Student: The target is a DUF1492 domain-containing protein from a Clostridiales bacterium.

Target sequence: MNARDLLESYGDLLDKSALLARETAMCKRHMQQDAANAAHWQRKATRNLAERKRLQTQIGRRQKQLNYLLAHLPDEAQRQVLTLRYISLMSYAQISDALHFSERHIYRLHLRGVRALDALLA

Starting nanobody, numbered sequentially along the chain: QVQLQESGGGLVQAGGSLRLSCTYSGQAFGIVSMGWFRQAPGKERETVATIYLQVDVTQYADAVKGRFTISRDNAKDTVYLEMNSLKPEDTAVYYCASLVAGRRGETSENWGQGTQVTVSS

The two are predicted to dock like this:
């Protein structure tokens, strides 16, 4: 698994959690609108809640794993950019505002950081 | 869902100090930043200070640089605003806010109810 796939894995877990949250909201709406099948929708919502709890544990573990790995990058700016991009899910514009670097510099730090992380995973 | 509770506001004389606290609870994994904002009567709400929790980077409005400090205590899930050398111009309702970001550009903001800070001359 390369560095990019590992870095994106945290966001993938968050996407799954968001999907389950939207499905739960849909189930609650159907419980109110479809009384004949309310028990079906309640069971689906309960299953989604249980899966979201397991997913919350995975999200926490992956965040700790990524933070541990990123801590091995010797360049603090590269570590900050990758942390903000892949853990905090910020855009380059938002990272530029947070760190006071130009977006071009953020892009370079991102590329160098990913390369450095690939070298650590080799 | 993130829940916020503020404390520490009050009345103080010019030149004095106050410390505001904001305790957050709920699902903290998605919090990108915490911030303090203020709104004086008849004015727009403005950013005072921001902290990006994953990297401990801080930002300040020009009007408060050198006088205010934002910090956090992860053990207590609390963000502080230490306000020193207070001026009458700092009089406002101060709000704590959190930003939670989603990967697809979704953002949600959570706001406290606000705490009054009054600086008398």
């Amino acid at each position: 698994m390369n560095a990019r796939d590992l870095l994106e894995s945290y966001g993938d877990l968050l996407d799954k959690s968001a999907l389950l949250a939207r499905e739960t909201a849909m189930c609650k709406r159907h419980m109110q609108q479809d009384a004949a099948n309310a028990a079906h929708w309640q069971r689906k919502a309960t299953r989604n809640l249980a899966e979201r709890k397991r997913l919350q544990t995975q999200i926490g573990r992956r965040q700790k794993q990524l933070n541990y790995l990123l801590a091995h990058l010797p360049d603090e700016a590269q570590r900050q950019v990758l942390t903000l991009r892949y853990i905090s899910l910020m855009s380059y514009a938002q990272i530029s505002d947070a760190l006071h670097f130009s977006e071009r510099h953020i892009y370079r730090l991102h590329l160098r950081g990913v390369r450095a992380l690939d070298a650590l995973l080799a | 869902q993130v829940q916020l509770q503020e404390s520490g506001g009050g009345l103080v004389q010019a030149g004095g100090s106050l410390r505001l606290s904001c305790t957050y609870s709920g699902q903290a994994f998605g919090i990108v930043s915490m911030g303090w904002f203020r709104q004086a009567p008849g004015k727009e709400r403005e950013t005072v200070a921001t902290i990006y929790l994953q990297v401990d980077v801080t930002q300040y409005a020009d009007a408060v640089k050198g006088r205010f400090t934002i910090s956090r205590d992860n053990a207590k899930d609390t963000v502080y605003l230490e306000m020193n050398s207070l001026k009458p111009e700092d009089t406002a309702v101060y709000y704590c806010a959190s930003l939670v970001a989603g990967r697809r550009g979704e953002t949600s903001e959570n706001w406290g109810q606000g705490t009054q800070v009054t600086v008398s001359s």

Tutor: Every structure and binding outcome here is a prediction, with no experimental measurement behind it.

Student: The first design is F29L. In the binder's CDR1, F29 rests on target I59 and G60. Would it bind better or worse than the parent sequence, our best so far?

Tutor: Neither; predicted binding is about the same, so the parent stays. L29 only grazes target Y10, Q56, I59 and Q63, suggesting that the aromatic ring contributes little here.

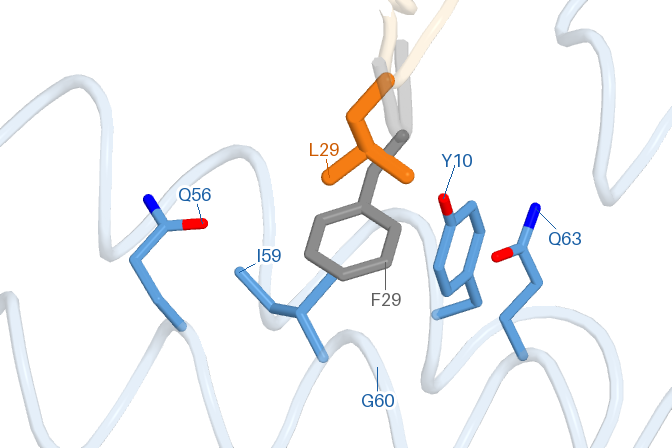
F29L near target Y10, Q56, I59, G60 and Q63, with the old side chain gray, the new one orange and target residues blue. Only one of the repeated predictions is pictured each time, with dashes for its possible hydrogen bonds; the text goes by what most predictions agree on, which may be fewer bonds.

Student: V57, in CDR2, sits against target L99. Should V57M bind worse than the parent?

Tutor: Yes, it is predicted to bind worse. The complex has no reliable placement, so I can only infer that long, flexible methionine suits this spot less than compact valine.

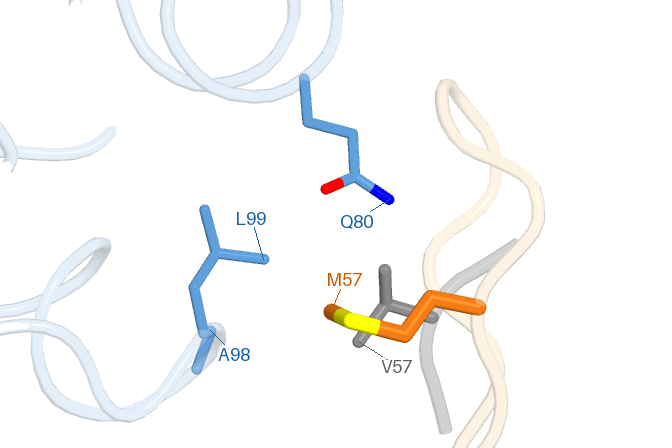
V57M beside target Q80, A98 and L99.

Student: F29I/E106T changes the residue on target I59 and G60, plus a CDR3 glutamate with no lasting contact. Tell me whether that leaves binding better or worse.

Tutor: Neither; modelled binding looks about equal, and we keep the parent. I29 brushes target Y10 and I59, T106 makes no stable contact, and binder R103 gains a hydrogen bond to the backbone of target G11. Both edited positions seem tolerant.

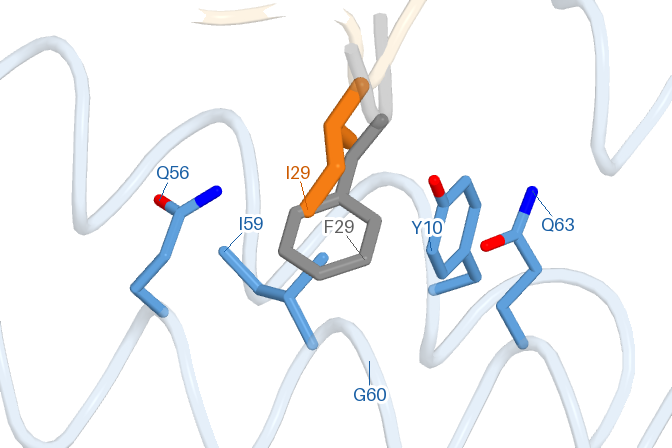
F29I with target Y10, Q56, I59, G60 and Q63.

Student: In CDR1, M34 has no steady contact, while A101 in CDR3 skims target S88 and L89. Would you expect M34V/A101V to help the binder engage?

Tutor: Yes, the predicted gain is large, and this becomes the parent sequence. V101 packs against target Q94, while V34 stays out of contact. Valine may fill space that alanine leaves empty, or the edit at 34 may settle the loops from within. Arriving together, neither can take the credit alone.

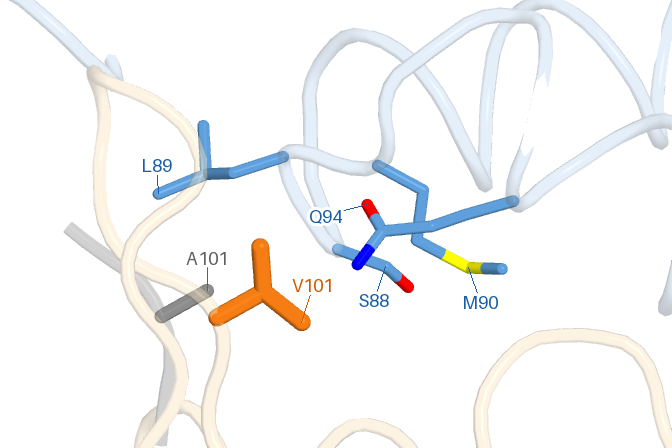
A101V among target S88, L89, M90 and Q94.

Student: T107, in CDR3, lightly touches target Q94. In what direction, if any, would T107S move binding?

Tutor: Downward, in the prediction. S107 loses that touch. So faint a contact hardly explains the drop, though threonine's extra methyl group may also help shape the loop.

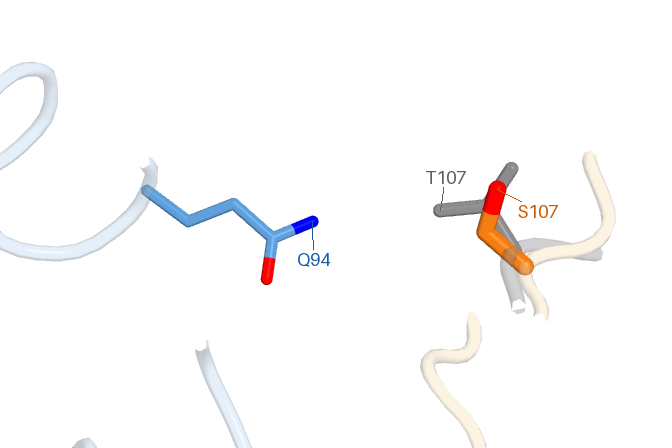
T107S near target Q94.

Student: Q54 in CDR2 leans on target I87. R103 in CDR3 lies against target G11 and D15 and forms salt bridges with D12 and D15. Would Q54N/R103S bind better or worse than the parent?

Tutor: Worse, as computed. N54 hydrogen-bonds to target S88 and S103 to target D15, but the salt bridges and the packing on I87 are gone. Two neutral hydrogen bonds probably cannot replace them, although we cannot divide the loss between the edits.

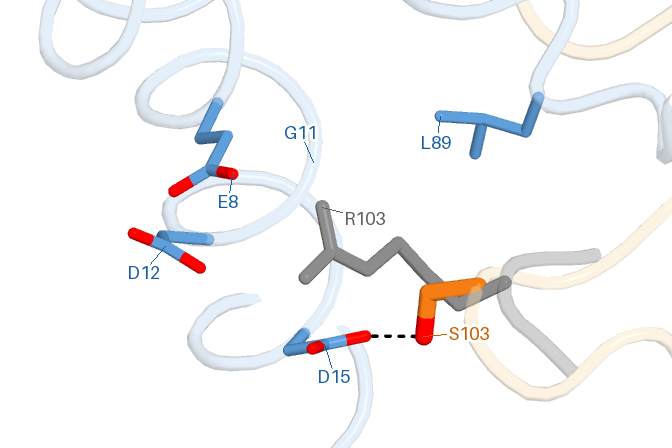
R103S with target E8, G11, D12, D15 and L89.

Student: Q54I/V57N alters the CDR2 residues that meet target I87 and L99, respectively. Should we expect weaker binding?

Tutor: Yes, far weaker by prediction, with no trustworthy arrangement of the complex. Polar asparagine is plausibly a poor partner for the target's leucine, and isoleucine gives up glutamine's hydrogen-bonding tip. Either or both could be responsible.

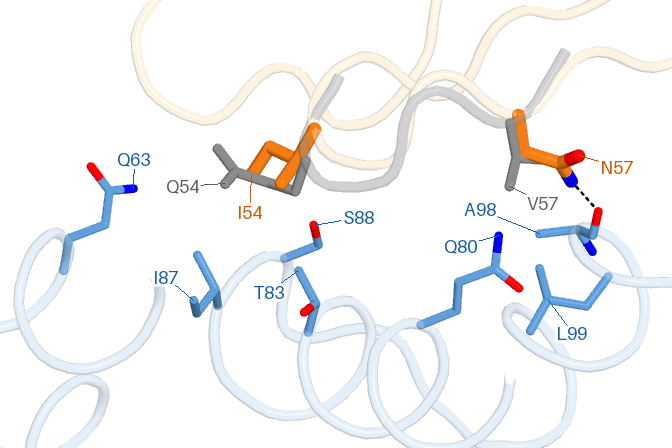
Q54I/V57N with target Q63, Q80, T83, I87, S88, A98 and L99.

Student: Y52, also in CDR2, lies against target M90 and A98. Does Y52R leave binding better or worse?

Tutor: Much worse in the model, which cannot place the binder with confidence. Those target side chains are nonpolar, so they likely favor a flat ring over a flexible side chain carrying a charge.

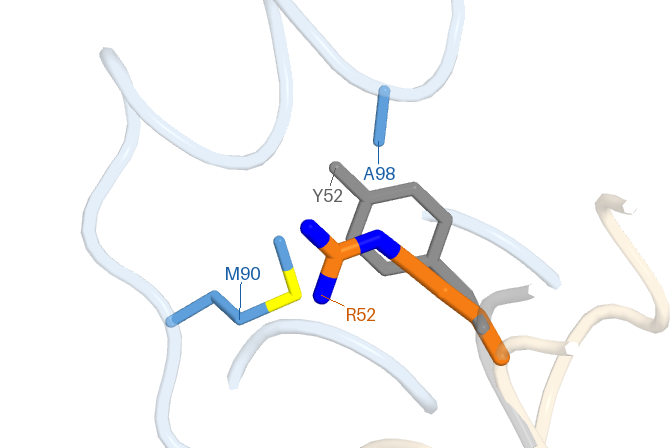
Y52R beside target M90 and A98.

Student: G105 in CDR3 makes no consistent contact. Would you expect G105W to help?

Tutor: No, it should hinder engagement, according to the prediction. W105 does pack against target R85, L89, M90 and S91, so added contact is no guarantee of improvement. Perhaps the loop needs glycine's flexibility, or must shift unfavorably to fit the ring.

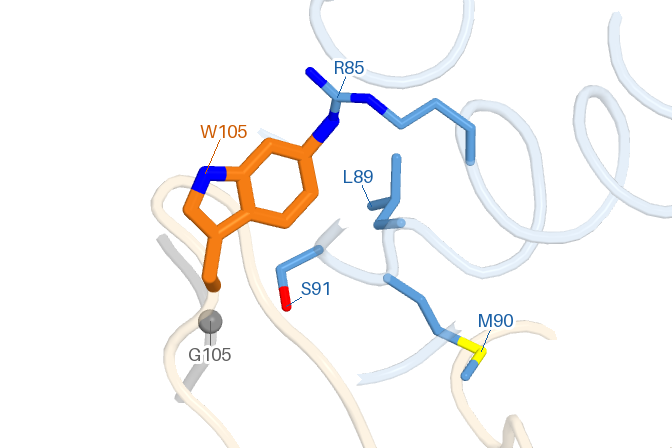
G105W among target R85, L89, M90 and S91.

Student: In the current parent, neither F29 nor E106 holds a steady contact. Which way, if any, would F29L/E106G move binding?

Tutor: Neither way; predicted binding stays put, and so does the parent. L29 and G106 also lack stable contacts, which fits the earlier tolerance at both positions.

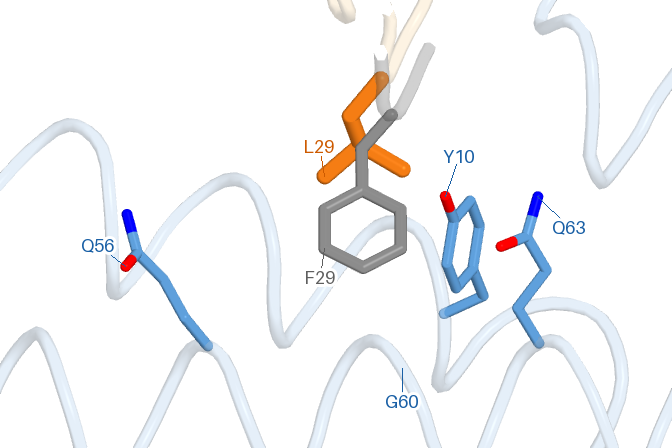
F29L with target Y10, Q56, G60 and Q63.

Student: In CDR3, V100 has no regular contact and V101 presses on target Q94. Would V100T/V101P bind better or worse than the parent?

Tutor: Far worse, the model says. T100 remains out of contact, P101 packs on target L89 instead, and binder F29 picks up target Q56 and I59. The contacts do not explain so large a loss. Proline may distort the backbone, or polar threonine may weaken the loop's internal packing.

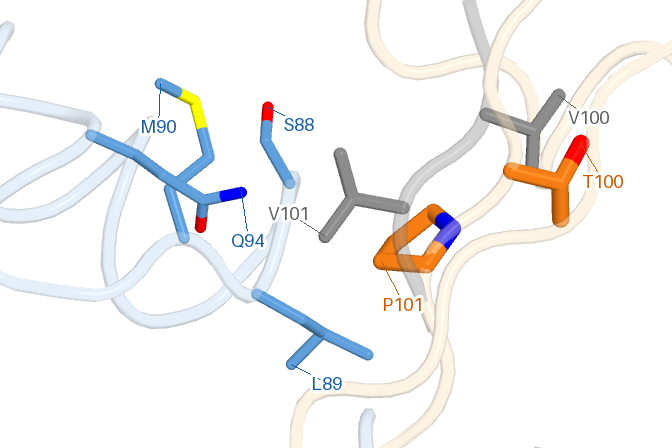
V100T/V101P near target S88, L89, M90 and Q94.

Student: Y52W puts a different aromatic residue where tyrosine meets target M90 and A98. Should it bind worse?

Tutor: Yes, much worse by prediction. W52 still packs on the same two residues, so the partners alone give no explanation. Since arginine also fares badly, I suspect this site needs tyrosine's particular size and shape, and perhaps its hydroxyl.

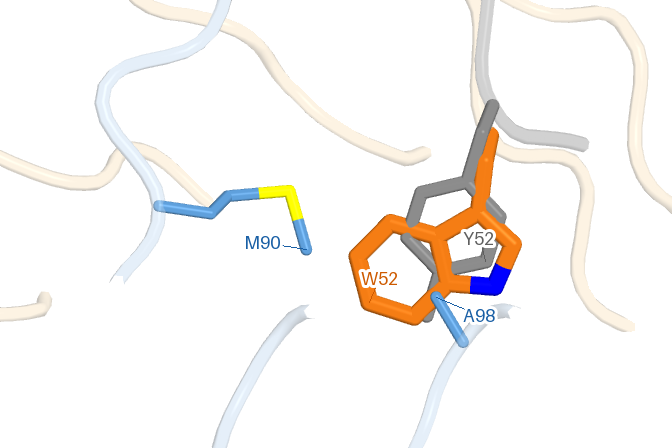
Y52W beside target M90 and A98.

Student: V32 in CDR1 nestles against target S88 and M90. Tell me whether V32Y leaves binding better or worse.

Tutor: Predicted binding is far worse, and no dependable pose emerges. A likely reason is that tyrosine is too bulky for the space valine occupies.

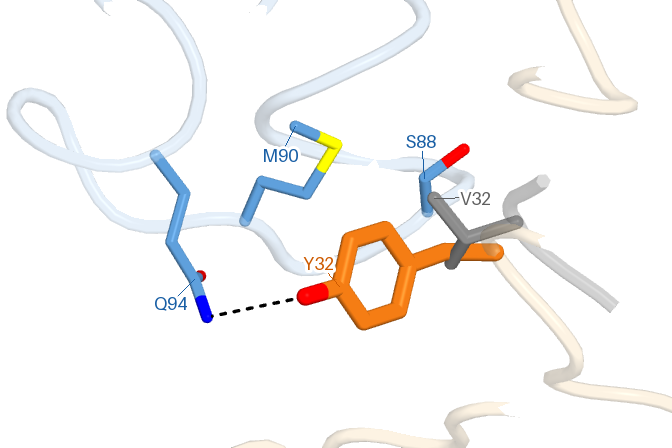
V32Y with target S88, M90 and Q94.

Student: V55 in CDR2 packs against target Q80, T83 and L84, while R103 touches target G11 and pairs with D12 and D15. Would you expect V55M/R103K to help?

Tutor: No, it is expected to hinder engagement severely, and the binder's position becomes uncertain. Methionine may overfill valine's place on the helix. Lysine keeps the positive charge but lacks arginine's broad, flat hydrogen-bonding group. This design cannot tell those explanations apart.

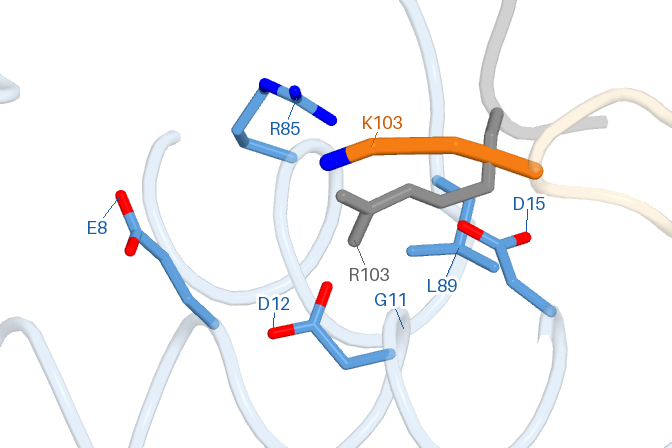
R103K with target E8, G11, D12, D15, R85 and L89.

Student: G102 in CDR3 just reaches target L89. In what direction, if any, would G102I move binding?

Tutor: Sharply upward in the prediction, making this the new parent sequence. I102 itself only brushes target L14 and A18, but contacts change elsewhere. Binder F29 now packs on target Q56 and I59, and binder Q54 hydrogen-bonds to target Q63. Meanwhile, binder V32 loses target M90, binder Q59 loses a hydrogen bond to target H100, and binder R103 leaves target G11. I infer that replacing flexible glycine with a branched residue reshapes CDR3 and reseats the binder.

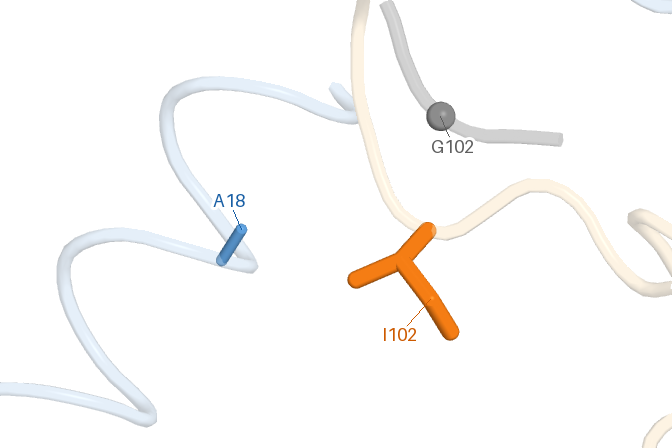
G102I near target A18, with the old binder laid onto the new pose.

Student: Y52R/I102Y changes the tyrosine on target M90 and A98, and the isoleucine skimming target L14 and A18. Would it bind better or worse than the new parent?

Tutor: Far worse, as modelled, with no convincing pose. Y52R alone causes a large predicted loss in the previous parent, so it may suffice here too. That leaves the effect of I102Y unknown.

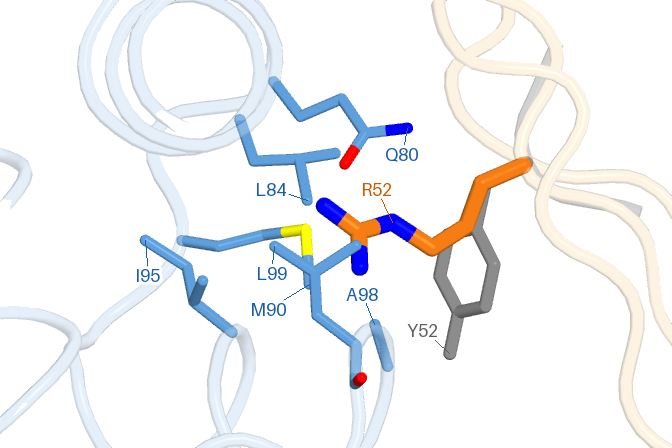
Y52R with target Q80, L84, M90, I95, A98 and L99, the variant laid onto the earlier design's pose.

Student: V55 still sits on target Q80, T83 and L84. Should V55D bind worse than the parent?

Tutor: Yes, the predicted loss is large. D55 keeps only glancing contact with those three residues. Aspartate probably gives up valine's nonpolar fit and brings a charge that is costly to shield from water.

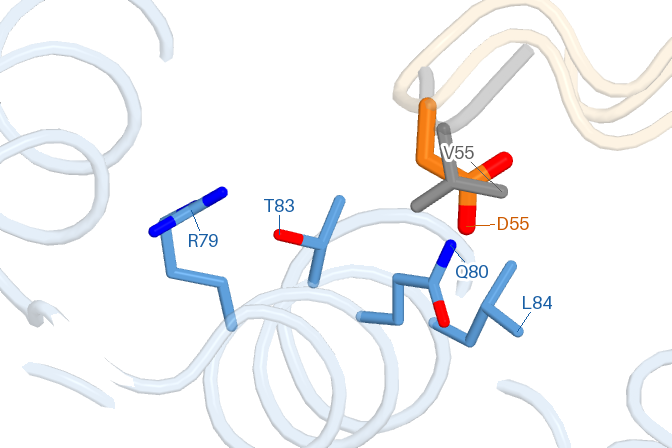
V55D beside target R79, Q80, T83 and L84.

Student: Which design comes out best overall?

Tutor: The one carrying M34V/A101V/G102I. It is predicted to bind far better than the starting nanobody, and its interface is modelled with confidence.

Final sequence: QVQLQESGGGLVQAGGSLRLSCTYSGQAFGIVSVGWFRQAPGKERETVATIYLQVDVTQYADAVKGRFTISRDNAKDTVYLEMNSLKPEDTAVYYCASLVVIRRGETSENWGQGTQVTVSS

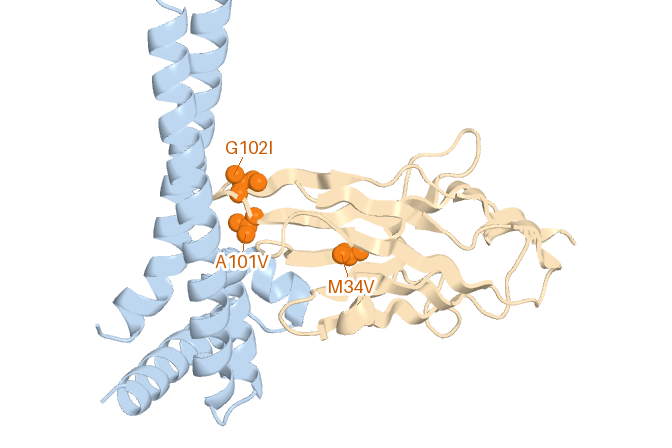
The whole final complex, with the target pale blue, the binder pale orange and the side chains that differ from the start as orange spheres.

Student: So what does this target want from a binder?

Tutor: The predictions favor a close, largely nonpolar fit from CDR2. That means tyrosine at binder position 52 against target M90 and A98, and compact valines at 55, against target Q80, T83 and L84, and at 57, against target L99. Binder Q54 packs on target T83 and I87 while hydrogen-bonding to Q63, and binder Q59 bonds to the backbone of target D97. In CDR1, a small valine at 32 suits target S88.

In CDR3, they favor branched nonpolar residues: V101, introduced alongside V34 and now resting on target L14 and L89, and I102, which seems to act through loop shape. Positive charge suits the target's acidic patch. In the final model, binder R104 makes the salt bridges to target E8, D12 and D15, though no design tests it. Binder R103 now packs on target D15 and A18, close to the like charge of target R22. Binder positions 29 and 106 tolerate the replacements tried, although those precede G102I.

The predictions argue against charge at binder positions 52 and 55, extra bulk at 32, 52, 57 and 105, and trimming T107 to serine. They also disfavor V100T/V101P and the paired edits that replace Q54 or R103. On this target, they favor a good fit over simply adding contacts.